# Substitutions in a minibinder against an HxlR-type helix-turn-helix protein

The starting design is an 87-residue helical minibinder that rests mainly its second and fourth helices against the target, an HTH hxlR-type domain-containing protein from Bacillota.

Target sequence: MPVQLNDCPVELVISIIGGRWKIPIYRYLYKNMEPARYSELLRHLPSISKKILTEQLRELEADGIIERKIYLETPPKVEYSLTSRGRSMIVFLNGMSEWGERYIYSEKK

Starting design: SSEAFRDFMKLTLKQAVDDKEKVFAIQDYYDKAVKGEDISEASEDTKEIIKIGKENYTEDEADDLFAYALAFYEELKEEIEELLKEQ

Modelled complex:
Amino acid sequence: MPVQLNDCPVELVISIIGGRWKIPIYRYLYKNMEPARYSELLRHLPSISKKILTEQLRELEADGIIERKIYLETPPKVEYSLTSRGRSMIVFLNGMSEWGERYIYSEKK
Amino acid sequence: SSEAFRDFMKLTLKQAVDDKEKVFAIQDYYDKAVKGEDISEASEDTKEIIKIGKENYTEDEADDLFAYALAFYEELKEEIEELLKEQ
């Protein structure tokens, strides 16, 4: 039965976006509206190591959430942006953010 | 410049041919050098990479170049090896 693992599709989604850095990377790319260079992501994600950023970008690319574009020049320009699949995740991410605002931030006031 | 880019990439990819993790080690020494910390234990190739990078690139540009080297090597290893033979 192929659906036994599909009994919790949320767990499958968590495996794609989980960890400390994938949501921050996603949110930067979503808000920035322009493709981002590796160094730009590095600067805007405080405390991330270069190795971790490289690995996180690889995983997001492998899962089809971001794409990498290379422009031939010297040195090459390499940029990252969200795919259409990646952009579609905003629907549930907004819901998570709204829930957090309602039940976590408001109770801490 | 083209020559600086070729030399930087050639030396970096030469060290990564056996183990891509060596690019991260080069980056660690690069970061130490930018901070003025001791790099006397770095290999001569790593010291040359740092010299080329500091003479030709900003820190952001160097970070982009190391990221490109890792991406290029992992996906195009055979093509990189052939390019390096051309001198």

On binder helix 2, Glu21 and Asp31 form salt bridges with target Lys51 and Lys50, respectively, while Phe24 lies against target Lys51 and Thr54. Helix 4 sets Asp60, Asp63 and Asp64 near target Tyr38 and Ser39, Tyr68 against target Pro76 and Val78, and Glu74 and Glu75 beside target Arg58 and Arg68.

All structures and effects described here are model predictions, untested by experiment. Each design alters the parent sequence, meaning the best binder up to that point.

## p.Asp31Arg/p.Asp64Leu

Q: Does p.Asp31Arg/p.Asp64Leu reduce the binder's predicted affinity for the target?

A: Yes, it reduces it sharply. In the parent sequence, Asp31 pairs with target Lys50, while Asp64 pairs with target Arg37 and hydrogen-bonds to the backbone and side chain of target Ser39. The variant cannot be placed reliably. Arginine may repel the lysine, and leucine cannot make those polar bonds, so either could be responsible.

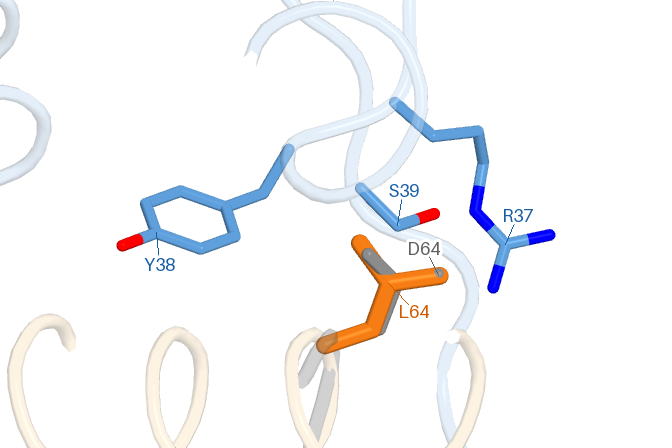
Binder p.Asp64Leu, overlaid on the parent's pose near target Arg37, Tyr38 and Ser39, with the old side chain gray, the new one orange and target residues blue. The close-ups each come from a single predicted structure, whose polar contacts are dashed; some don't hold up in repeat predictions, and the text doesn't count them.

## p.Gln27Glu/p.Asp64His

Q: Is the p.Gln27Glu/p.Asp64His variant predicted to strengthen or weaken binding?

A: It is predicted to weaken it greatly, and no dependable bound arrangement emerges. Binder Gln27 normally leans on target Lys50, where glutamate seems chemically reasonable. Suspicion falls more on the bulkier, mostly neutral histidine replacing Asp64, although the pairing leaves this unproven.

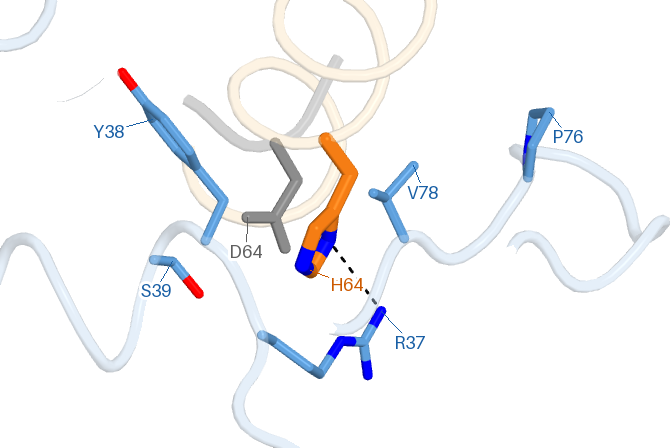
Binder p.Asp64His with target Arg37, Tyr38, Ser39, Pro76 and Val78.

## p.Glu74Asp

Q: Does p.Glu74Asp help or hurt?

A: Neither; predicted binding is about the same, and the parent sequence stays. Binder Glu74 both lies against target Arg58 and forms a salt bridge with it. The shorter aspartate gives up the packing but pairs with target Arg58 and Arg68, suggesting that charge matters more here than length.

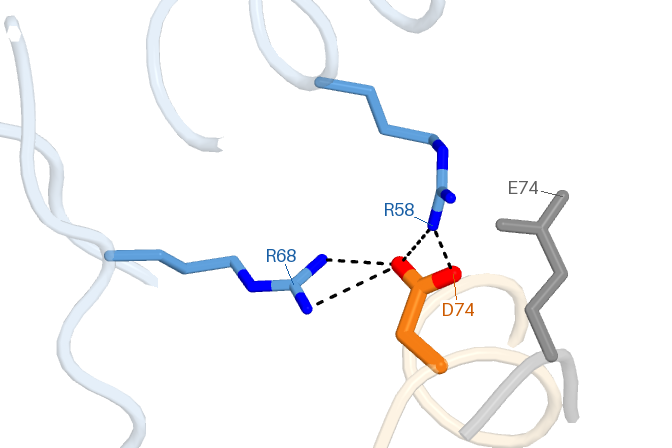
Binder p.Glu74Asp with target Arg58 and Arg68.

## p.Phe24Asp

Q: In which direction does p.Phe24Asp shift predicted affinity?

A: Downward; affinity likely drops. The binder's phenylalanine covers target Lys51 and Thr54, whereas aspartate only grazes the lysine. Binder Asp63 also loses its packing against target Tyr38 and Leu42. A complementary charge apparently cannot replace the ring's broad nonpolar surface.

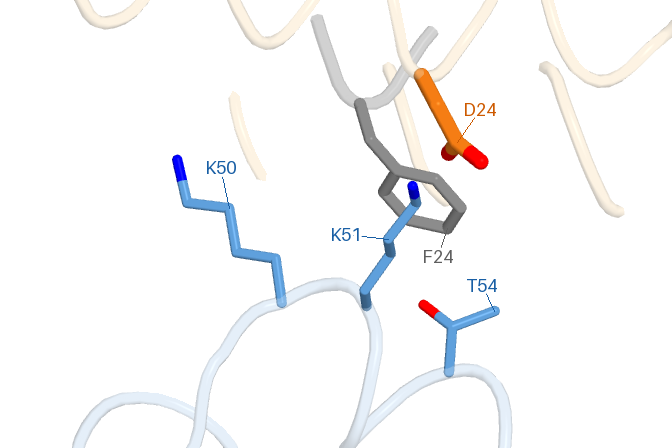
Binder p.Phe24Asp with target Lys50, Lys51 and Thr54.

## p.Asp64Tyr

Q: Should p.Asp64Tyr be avoided?

A: Yes, predicted binding drops steeply. Changing this position alone is enough to leave the binder without a convincing placement. A compact carboxylate can pair with target Arg37 while accepting hydrogen bonds from target Ser39, and a large, uncharged ring probably cannot reproduce that geometry.

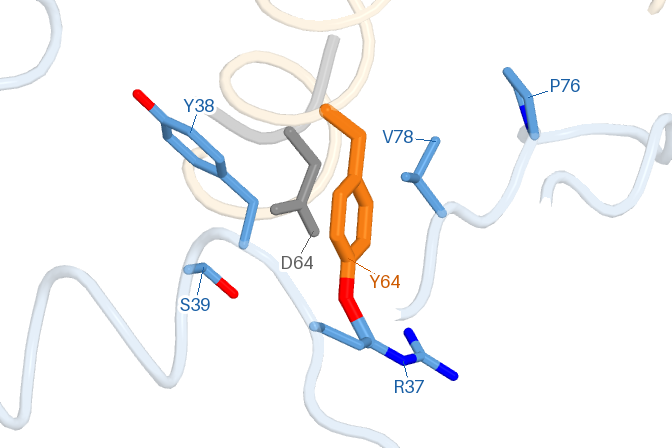
Binder p.Asp64Tyr with target Arg37, Tyr38, Ser39, Pro76 and Val78.

## p.Glu21Gln/p.Asp63Lys

Q: Does p.Glu21Gln/p.Asp63Lys reduce the binder's modelled affinity?

A: Yes, by a wide margin, and the structure of the complex becomes uncertain. Glutamine removes the charge that pairs binder Glu21 with target Lys51. Lysine reverses the charge of binder Asp63, a partner of target Lys50. Both plausibly spoil the match to this basic patch.

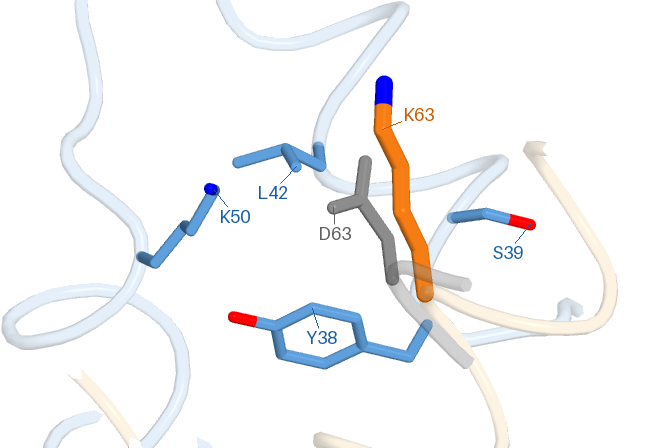
Binder p.Asp63Lys with target Tyr38, Ser39, Leu42 and Lys50.

## p.Phe24Tyr

Q: Is the p.Phe24Tyr variant predicted to strengthen or weaken binding?

A: Neither; predicted binding stays about the same, and the substitution is not kept. Tyrosine rests on target Lys51 and Thr54 just as phenylalanine does. The shared ring seems to do the work, with little added by the hydroxyl.

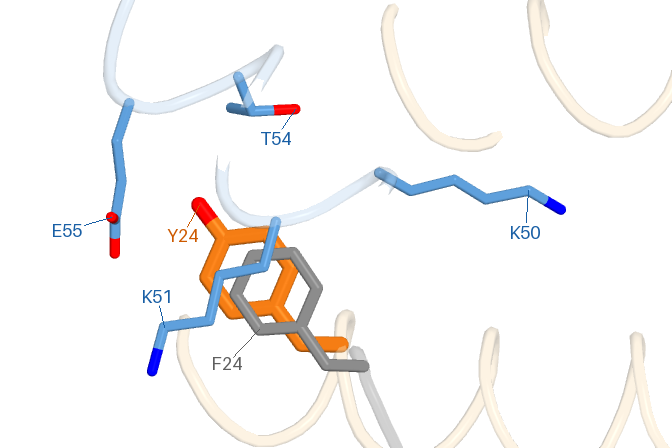
Binder p.Phe24Tyr with target Lys50, Lys51, Thr54 and Glu55.

## p.Asp64Thr/p.Glu75Lys

Q: Does p.Asp64Thr/p.Glu75Lys help or hurt?

A: It hurts predicted binding badly, leaving no trustworthy model of the interface. Threonine is small and polar but offers target Arg37 no charge. Lysine at binder position 75 might relieve repulsion from target Glu61, yet it cannot keep the salt bridge to target Arg68. Their separate effects are unresolved.

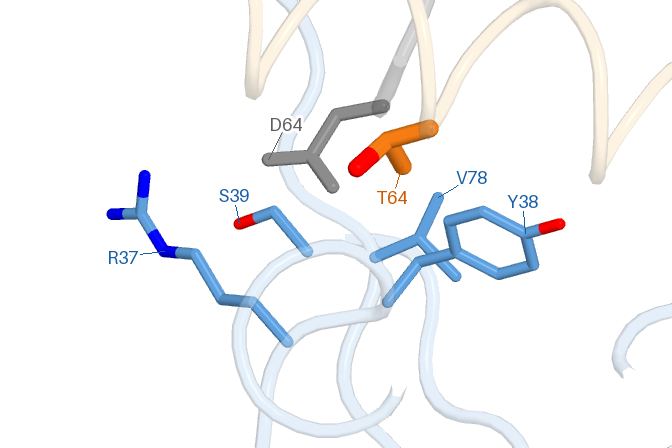
Binder p.Asp64Thr with target Arg37, Tyr38, Ser39 and Val78.

## p.Lys20Glu

Q: In which direction does p.Lys20Glu shift predicted affinity?

A: Upward; affinity likely rises a great deal. Lys20, on binder helix 2, has no lasting contact with the target, whereas glutamate forms a salt bridge with target Arg58. That attraction, with less positive charge facing a basic surface, apparently outweighs the lost packing of binder Asp63 against target Tyr38. This design becomes the parent sequence.

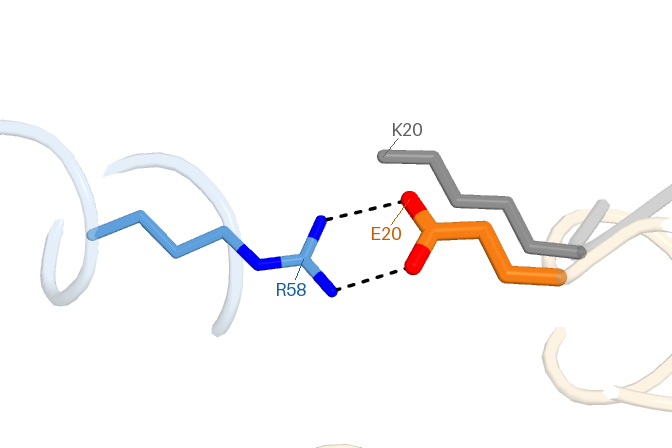
Binder p.Lys20Glu with target Arg58.

## p.Phe24Trp/p.Tyr68Phe

Q: Should p.Phe24Trp/p.Tyr68Phe be avoided?

A: Yes, predicted binding drops. Binder Trp24 keeps target Lys51 and Thr54 and extends to Lys50, which loses its contact with binder Gln27. Binder Phe68 touches target Ile70, Leu72, Pro76 and Val78, as the tyrosine does in this parent sequence. Either the larger ring or the missing hydroxyl could carry the cost.

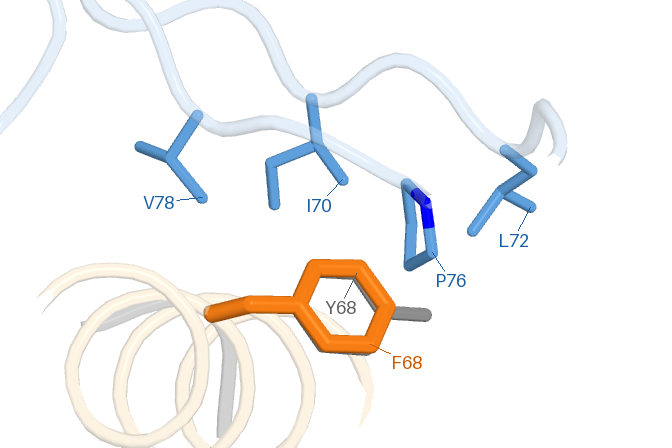
Binder p.Tyr68Phe with target Ile70, Leu72, Pro76 and Val78.

## p.Phe24Asn

Q: Does p.Phe24Asn reduce the binder's computed affinity?

A: Yes, it reduces it severely. Asparagine loses target Thr54 and hardly reaches Lys51. Contacts along helix 4 also change: some form with target Ile70 and Pro75, but packing against target Arg37 and Arg68 is lost. As with aspartate, a small polar group seems unable to fill the ring's place.

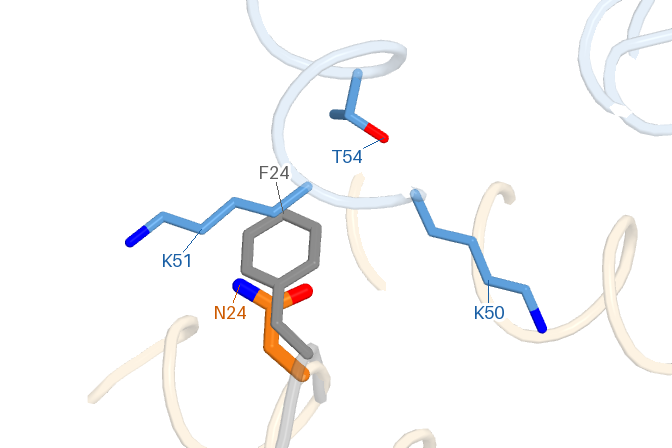
Binder p.Phe24Asn with target Lys50, Lys51 and Thr54.

## p.Glu74Asp/p.Leu76Tyr

Q: Is the p.Glu74Asp/p.Leu76Tyr variant predicted to strengthen or weaken binding?

A: It is predicted to strengthen it, and both substitutions enter the parent sequence. Binder position 74 pairs with target Arg58 and Arg68 before and after, and loop position 76 has no persistent target contact either way. Binder Tyr68 newly touches target Lys77, but the contacts offer little explanation. Although p.Glu74Asp alone is neutral, that result comes from a different parent sequence, so tyrosine cannot take sole credit.

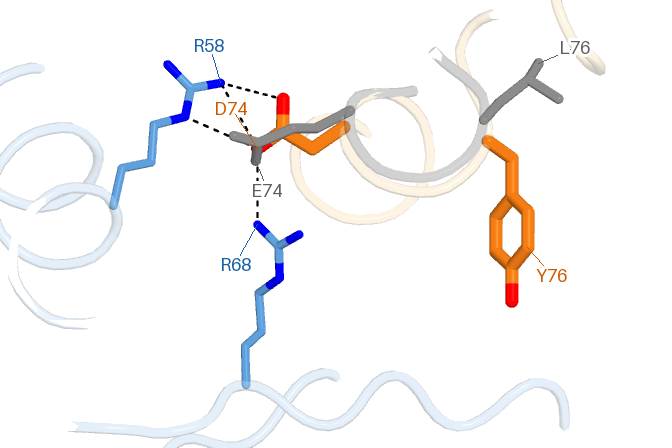
Binder p.Glu74Asp/p.Leu76Tyr with target Arg58 and Arg68.

## p.Asp31Tyr

Q: Does p.Asp31Tyr help or hurt?

A: It hurts, with a large fall in predicted binding. The salt bridge to target Lys50 disappears, and tyrosine finds no stable partner. Binder Asp63 also loses its bridges to target Arg43 and Lys50, which suggests that Asp31 helps organize a wider network of charges.

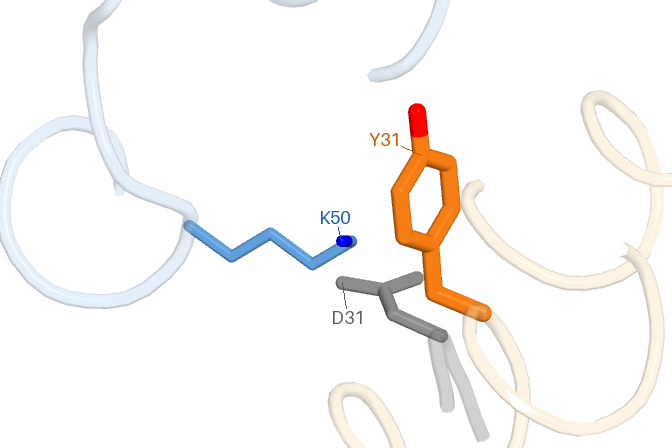
Binder p.Asp31Tyr with target Lys50.

## p.Asp18Glu/p.Phe72Leu

Q: In which direction does p.Asp18Glu/p.Phe72Leu shift predicted affinity?

A: Upward; affinity likely rises, and both substitutions are carried forward. Position 18, on binder helix 1, makes no sustained target contact with either acid. Binder Phe72 rests on target Leu72, while its smaller replacement only brushes that residue and target Ile70. Binder Asp64 gains a hydrogen bond to the backbone of target Tyr38. Helix 4 may settle better, but neither substitution is isolated as the cause.

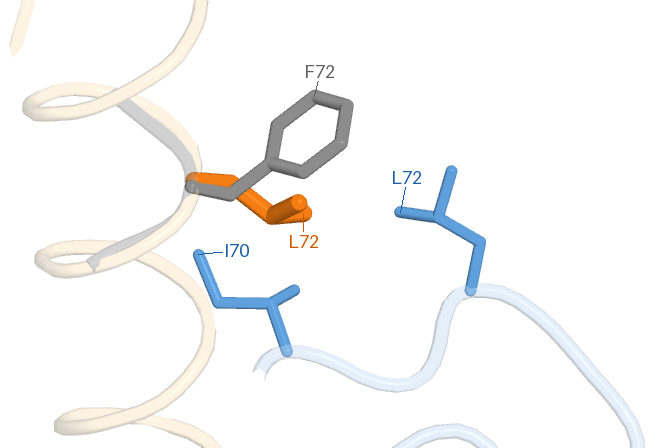
Binder p.Phe72Leu with target Ile70 and Leu72.

## p.Glu21Asp

Q: Should p.Glu21Asp be avoided?

A: Not necessarily; it is predicted to be neutral. The shorter acid retains the salt bridge to target Lys51, and binder Phe24 picks up contact with target Lys50. A flexible lysine can presumably reach either carboxylate. The parent sequence keeps Glu21.

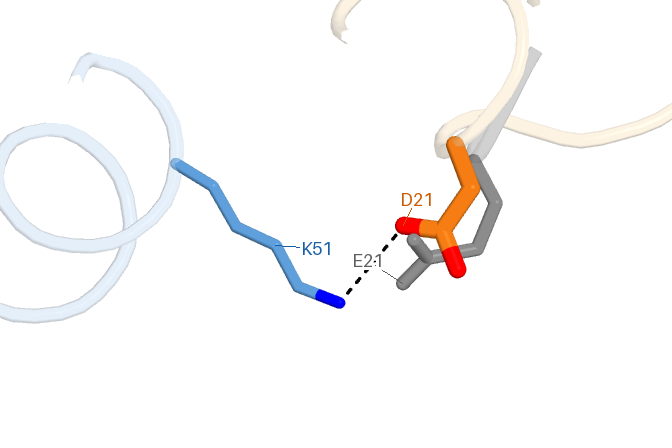
Binder p.Glu21Asp with target Lys51.

## p.Tyr68Leu

Q: Does p.Tyr68Leu reduce the binder's expected affinity?

A: No, it leaves it roughly as is. Leucine preserves packing against target Pro76, Lys77 and Val78, but loses target Ile70 and a hydrogen bond to the backbone of target Tyr71. Binder Leu72 now packs against target Ile70, perhaps compensating. An aromatic ring appears dispensable here, though the parent sequence retains Tyr68.

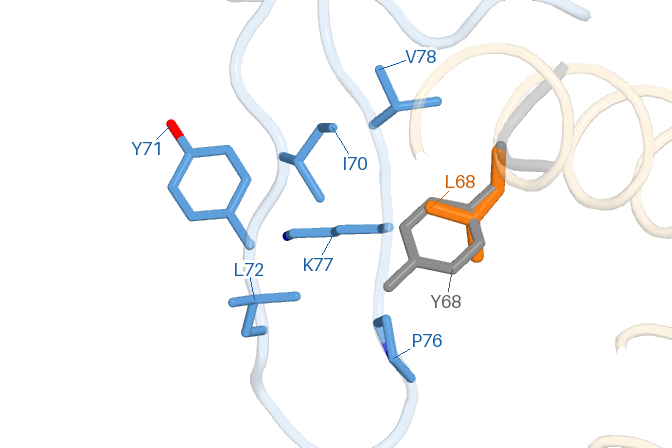
Binder p.Tyr68Leu with target Ile70, Tyr71, Pro76, Lys77 and Val78.

## p.Asp60Gln/p.Asp64Trp

Q: Is the p.Asp60Gln/p.Asp64Trp variant predicted to strengthen or weaken binding?

A: It is predicted to weaken it greatly. At binder position 60, a salt bridge to target Arg43 and packing against Ser39 dwindle to glancing contacts. Binder Trp64 still hydrogen-bonds to target Ser39, but loses target Arg37 and the backbone bonds to Tyr38 and Ser39. Lost charge and added bulk may both contribute.

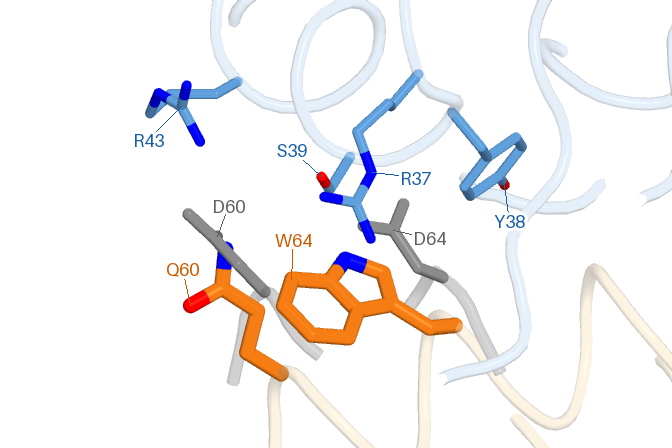
Binder p.Asp60Gln/p.Asp64Trp with target Arg37, Tyr38, Ser39 and Arg43.

## p.Ala67Gly

Q: Does p.Ala67Gly help or hurt?

A: It hurts predicted binding. The methyl group of binder Ala67 sits against target Tyr38, whereas glycine only skims target Tyr38 and Val78. Removing the methyl probably leaves a small gap, and glycine's flexibility may also destabilize helix 4.

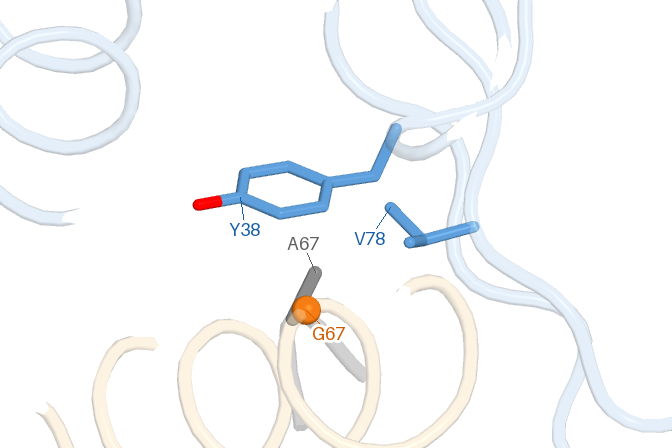
Binder p.Ala67Gly with target Tyr38 and Val78.

## p.Gln27Lys/p.Tyr68Gln

Q: In which direction does p.Gln27Lys/p.Tyr68Gln shift predicted affinity?

A: Downward; affinity likely drops steeply. Binder Lys27 still touches target Lys50, now bringing like charges together. Binder Gln68 keeps target Pro76 and Val78 and hydrogen-bonds to the proline's backbone, but loses target Ile70, Tyr71 and Lys77. The bond from binder Asp64 to target Tyr38 also goes. Repulsion, reduced nonpolar packing or both could explain the result.

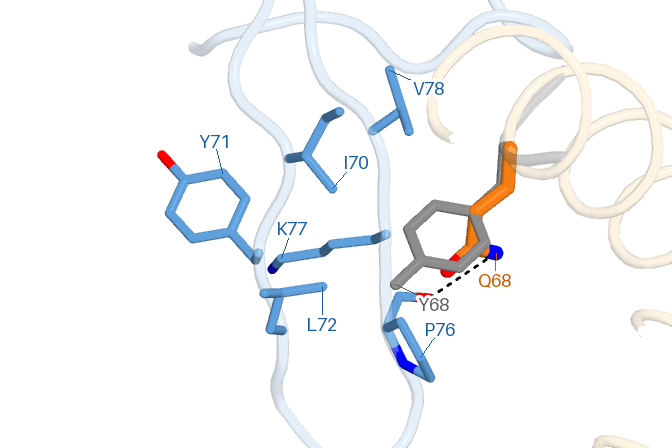
Binder p.Tyr68Gln with target Ile70, Tyr71, Pro76, Lys77 and Val78.

## The resulting design and what the target favors

The best design carries p.Asp18Glu/p.Lys20Glu/p.Phe72Leu/p.Glu74Asp/p.Leu76Tyr. It is predicted to bind far better than the starting design, through a confidently modelled interface.

Final sequence: SSEAFRDFMKLTLKQAVEDEEKVFAIQDYYDKAVKGEDISEASEDTKEIIKIGKENYTEDEADDLFAYALALYDEYKEEIEELLKEQ

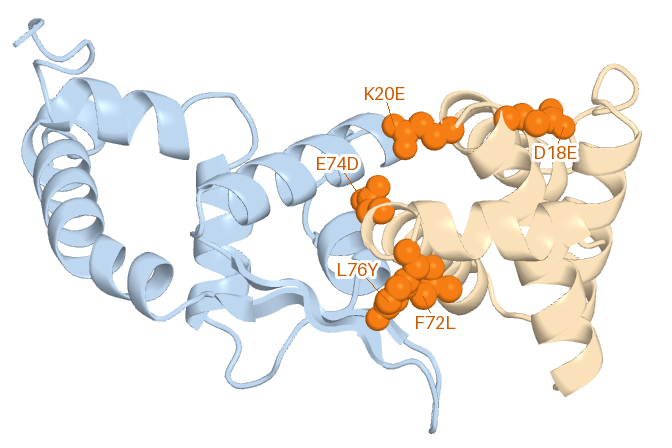
The final complex, with the target pale blue, the binder pale orange and side chains that differ from the start as orange spheres.

The predictions favor an acidic binder face matched to the target's lysines and arginines. On helix 2, that means Glu20 for target Arg58, Asp31 for target Lys50, and either acid at position 21 for target Lys51. On helix 4, Asp60 and Asp63 engage the patch formed by target Arg43 and Lys50, while acids at 74 and 75 meet the one formed by Arg58 and Arg68. Binder Asp64 fits against the backbone of target Tyr38 and Ser39, and every design replacing it fares far worse.

Among these charges, the predictions favor well-sized nonpolar surfaces: phenylalanine or tyrosine at binder position 24, alanine at 67, and tyrosine or leucine at 68. The benefits of Glu18 with Leu72, and of Asp74 with Tyr76, are supported only as pairs.

The predictions argue against small polar residues at binder position 24, glycine at 67, and giving up Asp31 or Asp64. New positive charges at 27, 31, 63 or 75 also look unfavorable, although each appears only alongside another substitution.